Researcher: The site on this green plant protein, a beta-carotene isomerase D27-like C-terminal domain-containing protein, is mostly helical and hydrophobic, with few side chains able to form hydrogen bonds. How can a 64-residue minibinder recognize such a surface?

The target sequence is: MKRHVRCRAAERAAAEPAKVDPFAPENKVAYNDGWLDRIFMKLFTSKIADQLEPGTFSVPNDTQYEDFVRVSKEILRGRSTQEQHALVRRVLLSLVPPGVPAACKVLFRPTQWAAEVNAAVASWGFFWLVGDSELRSQGVEVAPGVLREQKSVVHIKKCRYLEASGCVGLCVNMCKVPTQSFFTNDFGMPLTMNPNFEDLSCEMVFGQVPPLLEQDPVYTQSCFVPHCSLADRIEPCPKTDTERVKARQQQQQQQQPAVTAAAVGAGSSSSSSNGSGGSQG

The starting binder is: MFDDLTPEEKFELMKETMRGNHGEAADPVIDFFEELWELIEDPESEFGKAFLDFIEDYLEYYLN

The predicted pose of the binder on its target:
């Protein structure tokens, strides 16, 4: 746990500034939701509720952000990660008329202009969900080994959803993975999302093909204890990929009778060292 | 520049440009944009400004 405590002065001999706790009450962002924000909240909450079993969630007439968070938690109930991703993808597709994603592949091929437009639209369309953001220019890996300078990165300063939910699993399964798939596979616009779980920021990098799920560093991120609304503190977080966690546990059980405690770490990788988005260049 | 066009004229020009470049393949997007256009109750609203800005950016990219 990375809690910084001032009474441990001997451990901060090098006058470094204390890390900011993004969940501390003094650091929480206050939001002032307007009528448009509430329309989006109700729309998304209703579309999620439509995918749940009848009677699971009642959408309030005056839907608030907290209601959206509550309905998003119901997606986890009784579903594998694959089923969760599929449900969210159906919700995202339900927000556009049939045929629009395929037409967008034709009209808006993933050029520099299209990637920059997608970033601008996303920053506007998701402000109610993720909070304040800015567009940034950077070298984006648009093909293996090919960098292109483009203003196609949405930098979310502190994700509203991650702050409110306190949960790595909800971030990965309700937003990152299905949103990456929606843009990349349904709209034909590559998207990589890079949450930073230390300060709750996030980058949406349009034009960059996301890593394969088994190579994505988000699956090494621990839960936010005590802030995680869903869980026990387990590394990796079981809510992000329950099947992968179970498979690794089974492999460890099969190996433990032949391995002393000192050798158990020989195959474990501690390297999530490239925590920012998949720039390999 | 498209300074002499009304917002409605800019929107019609964008739809004509999409049809001209892509034919019927553009229709699902054009129809969707027509639905979005009907959500503009006030062109000075945040949604109205954002959509009008997108239309202008599109026209400058494809016609300039």
């Amino acid at each position: 746990m990375k809690r910084h405590v001032r009474c441990r002065a001997a451990e901060r001999a090098a006058a470094e500034p204390a890390k900011v706790d993004p969940f501390a009450p003094e650091n929480k962002v206050a939001y002032n939701d307007g009528w448009l924000d509430r329309i989006f909240m109700k729309l998304f909450t209703s579309k999620i509720a439509d995918q749940l079993e009848p009677g699971t969630f009642s959408v309030p007439n005056d839907t608030q952000y907290e209601d959206f968070v509550r309905v998003s938690k119901e997606i986890l109930r009784g579903r594998s990660t694959q089923e969760q991703h599929a449900l969210v993808r159906r919700v995202l597709l339900s927000l556009v008329p049939p045929g629009v994603p395929a037409a967008c592949k034709v009209l808006f091929r993933p050029t520099q202009w299209a990637a920059e437009v997608n970033a601008a639209v996303a920053s506007w369309g998701f402000f109610w969900l993720v909070g304040d953001s800015e567009l940034r220019s950077q070298g984006v890996e648009v093909a293996p080994g090919v960098l292109r300078e483009q203003k196609s990165v949405v930098h979310i300063k502190k994700c509203r959803y991650l702050e409110a939910s306190g949960c790595v699993g909800l971030c990965v399964n309700m937003c990152k993975v299905p949103t990456q798939s929606f843009f990349t596979n349904d709209f034909g616009m590559p998207l990589t999302m890079n949450p930073n779980f230390e300060d709750l920021s996030c980058e949406m990098v349009f034009g960059q093909v996301p890593p394969l799920l088994e190579q994505d560093p988000v699956y090494t991120q621990s839960c936010f204890v005590p802030h995680c609304s869903l869980a026990d503190r387990i590394e990796p977080c079981p809510k992000t990929d329950t099947e992968r966690v179970k498979a690794r546990q089974q492999q460890q059980q099969q190996q433990q009778p032949a391995v002393t405690a000192a050798a158990v770490g020989a195959g474990s990788s501690s390297s999530s060292s490239n925590g920012s988005g998949g720039s390999q260049g | 520049m498209f300074d002499d066009l009304t917002p409605e004229e800019k929107f019609e020009l964008m739809k004509e440009t999409m049809r001209g470049n892509h034919g019927e393949a553009a229709d699902p997007v054009i129809d969707f944009f027509e639905e979005l256009w009907e959500l503009i109750e006030d062109p000075e609203s945040e949604f109205g400004k954002a959509f009008l800005d997108f239309i202008e950016d599109y026209l400058e990219y494809y016609l300039n």

Modeller: The structures and binding effects here all come from computational prediction, not laboratory measurement.

Researcher: What does M18I do in the binder's first helix?

Modeller: The starting design has no reliable pose, so M18 has no assignable contacts. Predicted binding is weaker with isoleucine. This variant also lacks a reliable pose, leaving the reason unknown.

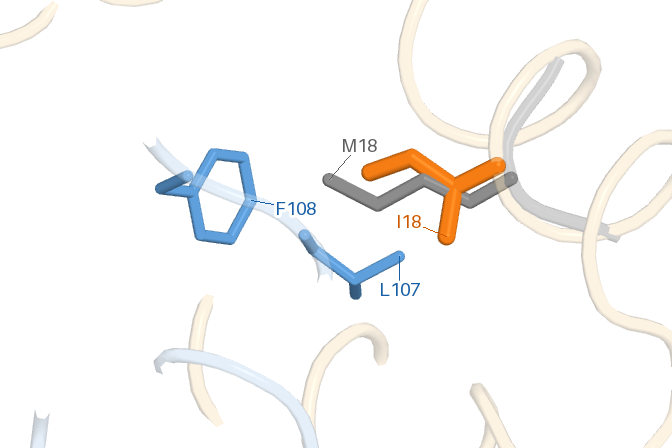
M18I near target L107 and F108, with the old binder overlaid on the new pose, the old side chain gray, the new one orange and target residues blue. Only one of the repeated predictions is pictured each time, with dashes for its possible hydrogen bonds; the description keeps to bonds found in a majority of the models.

Researcher: And V29F, in the second helix?

Modeller: V29 likewise has no defined partners. Predicted affinity decreases. Placement stays uncertain with the larger aromatic side chain, so contacts offer no explanation, and the starting design remains the incumbent.

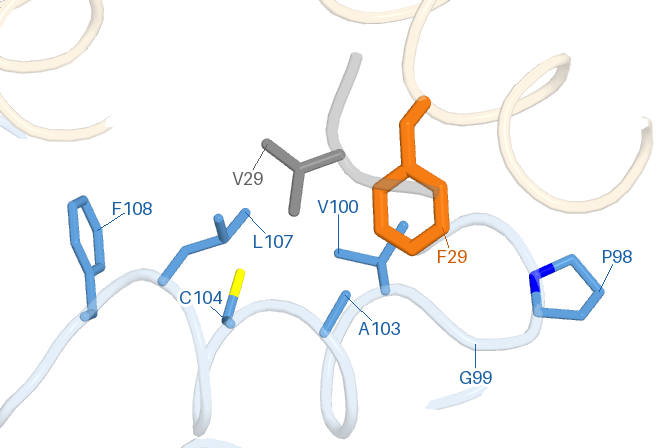
V29F with target P98, G99, V100, A103, C104, L107 and F108.

Researcher: What about Y61H, in the third helix?

Modeller: Y61 cannot be placed against the target either. The substitution is predicted to be beneficial and is carried forward. A defined pose emerges, with H61 resting against target W113. The smaller ring may fit beside that indole more easily than tyrosine does.

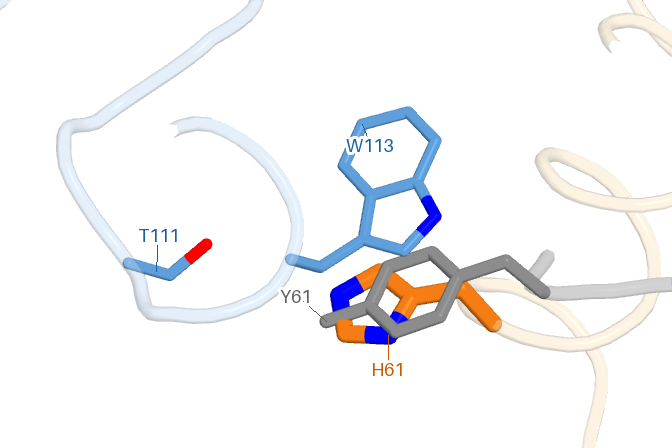
Y61H beside target T111 and W113.

Researcher: One helical turn away, how does D57Y fare?

Modeller: Binder D57 lies against target W113 and hydrogen-bonds to it. With tyrosine, predicted affinity is far lower. The binder loses its defined pose, perhaps because a bulky ring cannot be accommodated so close to the tryptophan.

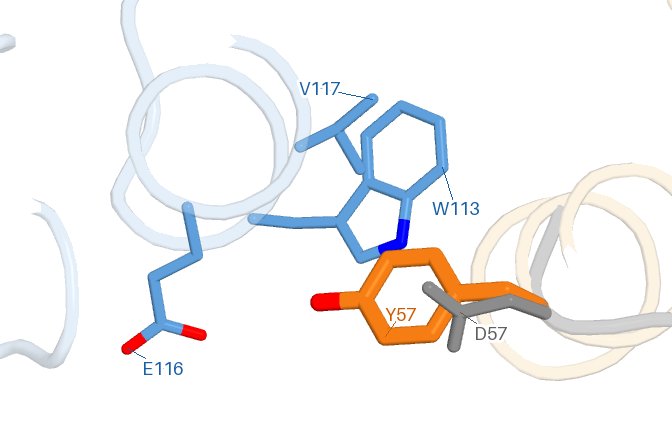
D57Y overlaid on the earlier design's pose, with target W113, E116 and V117.

Researcher: And D57S?

Modeller: This replaces the same aspartate on target W113. Predicted binding is much stronger, and the variant becomes the incumbent. Serine keeps a hydrogen bond to W113 without the packing contact. The likely benefit is removing a charge, costly to bury on a hydrophobic surface, while adding no bulk.

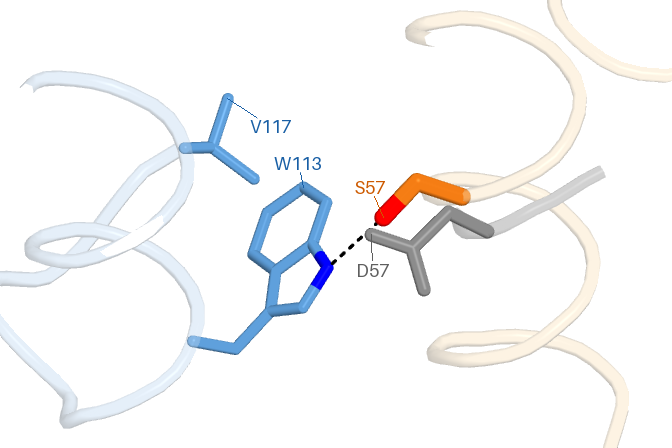
D57S with target W113 and V117.

Researcher: What happens with F32H, in the second helix?

Modeller: Binder F32 covers target V96, P97 and V100. Predicted affinity decreases sharply. Histidine still reaches P97 and V100 but loses V96, suggesting that this nonpolar patch prefers the larger, more hydrophobic ring.

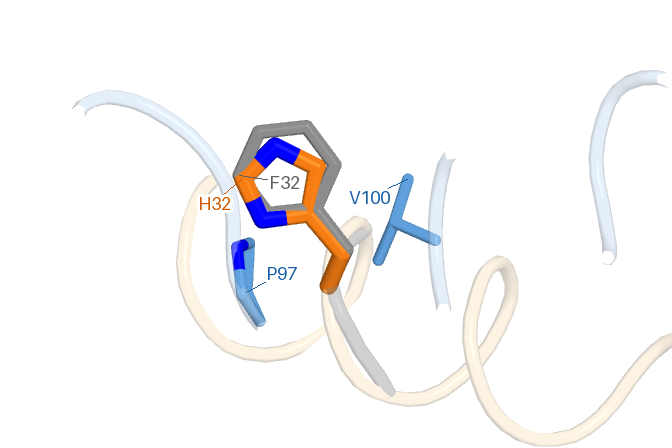
F32H with target P97 and V100, the old binder overlaid on the new pose.

Researcher: How about H61W?

Modeller: Binder H61 sits against target W113. The substitution is predicted to be strongly deleterious. Tryptophan keeps that contact, while binder V29 and F33 gain target F108 and binder F47 loses target W124. The large ring may shift the whole binder, so new contacts need not mean a better fit.

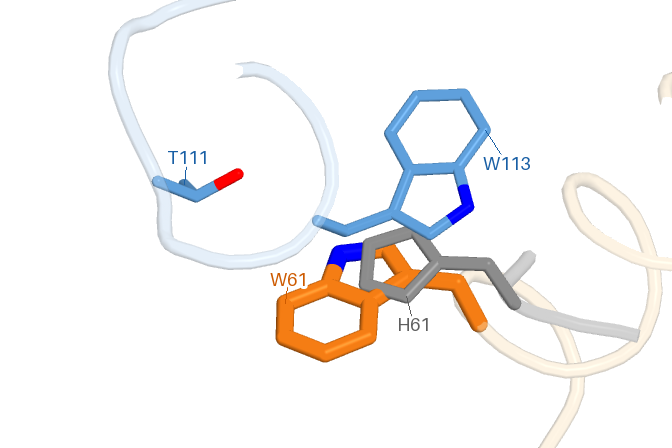
H61W beside target T111 and W113.

Researcher: And H61E?

Modeller: Again the starting point is histidine on target W113. Predicted binding is weaker, so H61 stays. Glutamate also touches W113, but a carboxylate probably suits the indole less well than a compact, largely neutral ring.

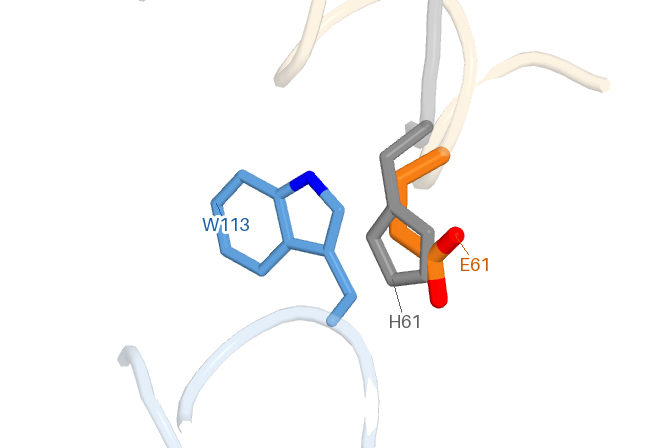
H61E beside target W113.

Researcher: What does P28L do, early in the second helix?

Modeller: Binder P28 nestles against target G99, V100 and A103. Predicted affinity is much lower with leucine. It retains only G99, and binder H22 loses target V106. Glycine and alanine allow a close approach, which a longer side chain may obstruct.

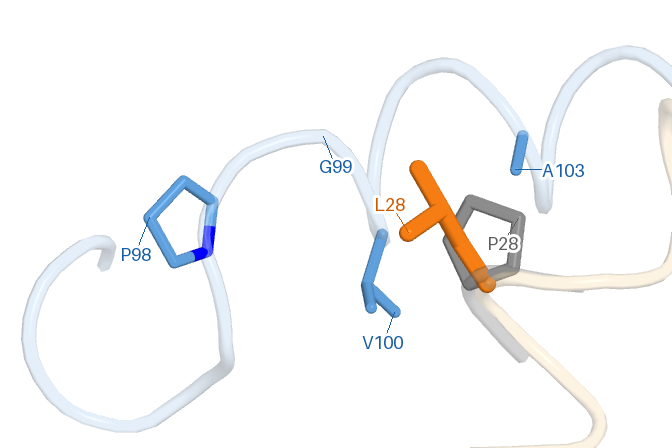
P28L with target P98, G99, V100 and A103.

Researcher: What about P28I?

Modeller: It replaces the same proline on target G99, V100 and A103. Predicted binding is far weaker here too. Isoleucine keeps G99 and V100 but misses A103, and binder A26 loses target L107. Proline's compact shape or constrained backbone seems to matter more than hydrophobicity.

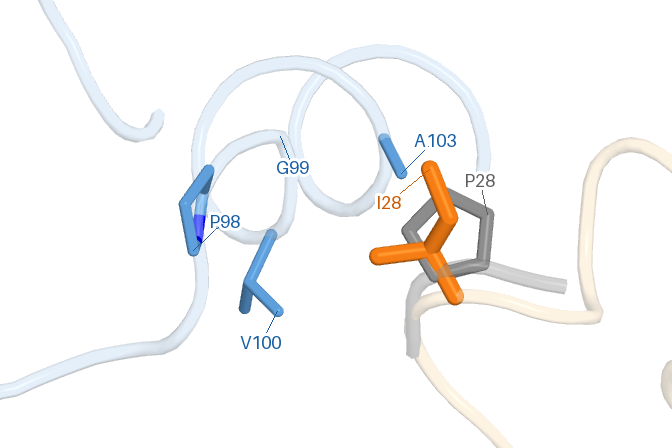
P28I with target P98, G99, V100 and A103.

Researcher: How does E46V fare, in the third helix?

Modeller: Binder E46 leans on target W124. The substitution is predicted to be neutral and is not kept. Valine touches W124 as well, which suggests that this contact does not depend on charge.

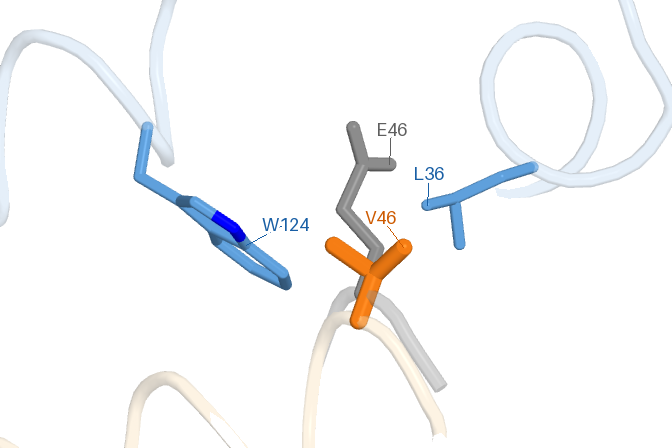
E46V with target L36 and W124.

Researcher: And A50F, a turn further along?

Modeller: Binder A50 makes no consistent contact with the target. Predicted affinity increases, and F50 joins S57 and H61 in the incumbent. The phenyl ring reaches target A120, V121 and W124, probably burying hydrophobic surface that a methyl group leaves uncovered.

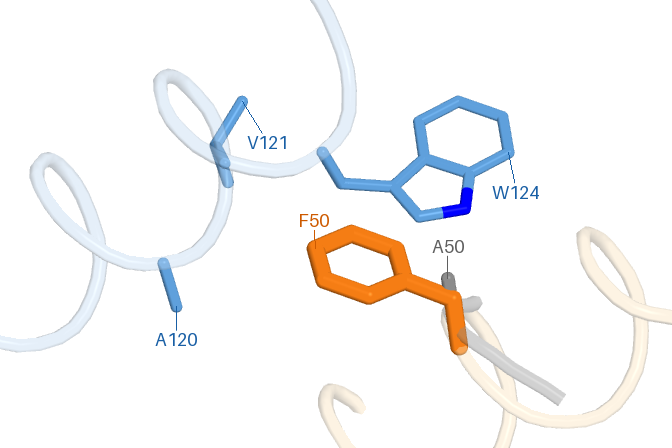
A50F with target A120, V121 and W124.

Researcher: What does S57L do in that background?

Modeller: Binder S57 hydrogen-bonds to target W113. Predicted affinity is essentially unchanged, and serine stays. Leucine only grazes W113, binder F54 and Y58 lose their contacts with it, and binder F50 loses target A120. The contacts do not explain this tolerance. Still, the hydrogen bond appears dispensable, consistent with charge removal underlying the earlier gain.

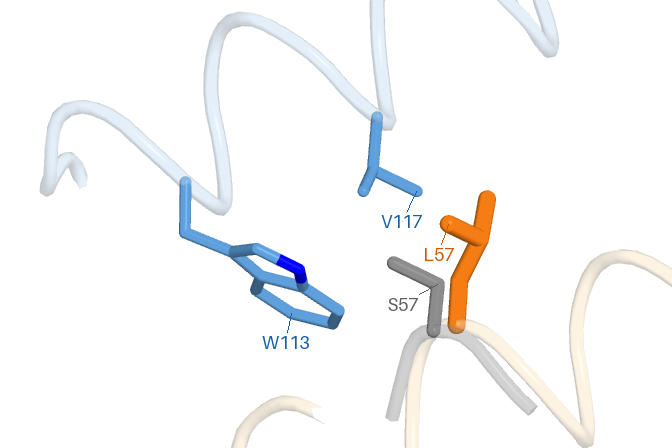
S57L with target W113 and V117.

Researcher: What about E35H, in the second helix?

Modeller: Binder E35 just brushes target P97. Predicted binding is about the same, so the incumbent stands. Histidine finds no lasting partner, suggesting a peripheral position that contributes little either way.

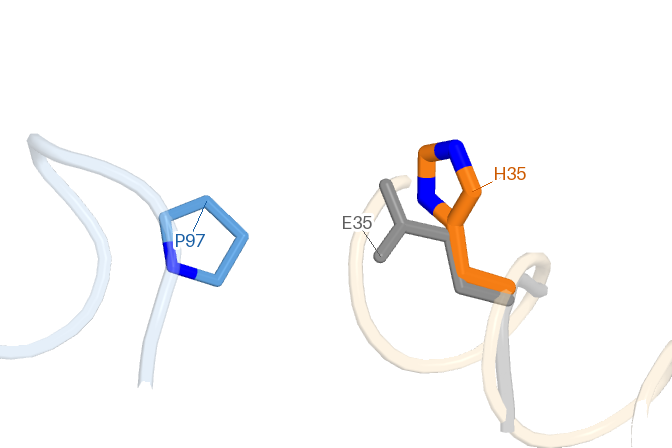
E35H near target P97.

Researcher: And P28F?

Modeller: The proline rests on target G99, V100 and A103. Phenylalanine is predicted to be strongly deleterious. It touches G99 and V100, while binder F32 loses target V96. Like leucine and isoleucine, it gives up A103, supporting the inference that larger side chains disturb a close fit.

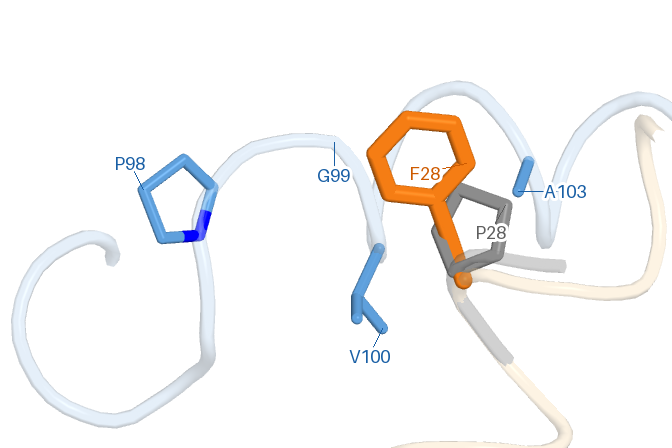
P28F with target P98, G99, V100 and A103.

Researcher: How does nearby A26I fare?

Modeller: Binder A26 touches target L107. Predicted affinity decreases greatly, so alanine stays. Isoleucine reaches both target A103 and L107, but binder V29 loses L107, and binder Y58 trades target F108 for L107. The added bulk may displace neighbors, and beta-branching is also less favorable in a helix.

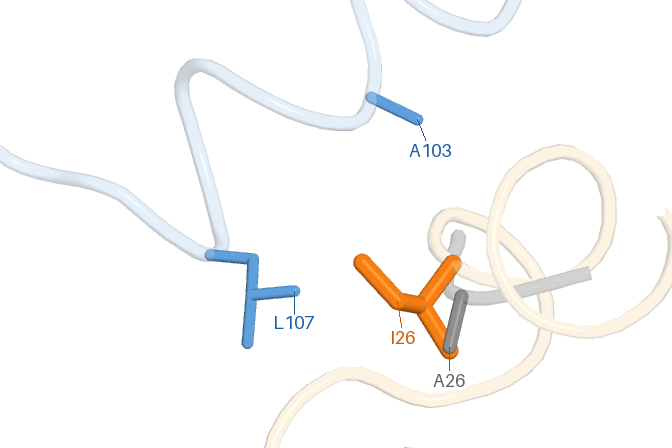
A26I with target A103 and L107.

Researcher: Which design is best overall?

Modeller: The one combining Y61H, D57S and A50F. Its predicted binding is much stronger than the starting design's, and its interface is modelled with confidence.

Its sequence is: MFDDLTPEEKFELMKETMRGNHGEAADPVIDFFEELWELIEDPESEFGKFFLDFIESYLEHYLN

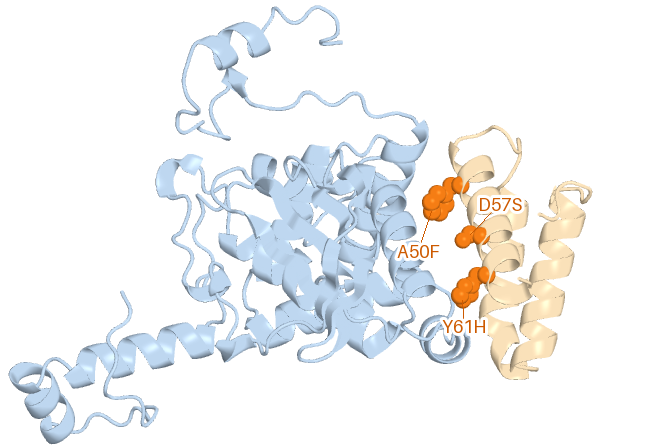
The final complex, with the target pale blue, the binder pale orange and the side chains from A50F, D57S and Y61H as orange spheres.

Researcher: So what does this target want from a binder?

Modeller: The predictions favor closely fitted hydrophobic contact along two stretches. On target V96 to L107, binder F32 supplies a nonpolar ring, while compact P28 and A26 appear to permit close approach. Binder M18, H22 and V29 also gather around target L107.

On target F108 to W124, the binder's third helix carries the interface. An aromatic side chain at binder position 50 is favored for reaching target A120, V121 and W124, with binder F47 and E46 also meeting W124; valine serves about equally at 46. Binder F54, Y58 and Y62 surround target W113, and Y62 hydrogen-bonds to the backbone of target L107, though no variant tests these residues. Beside W113, the predictions favor histidine at binder position 61 and an uncharged, nonaromatic residue such as serine or leucine at 57.

In the binder, they disfavor extra bulk at 26 and 28, histidine at 32, and either acidic side chains or large rings at 57 and 61.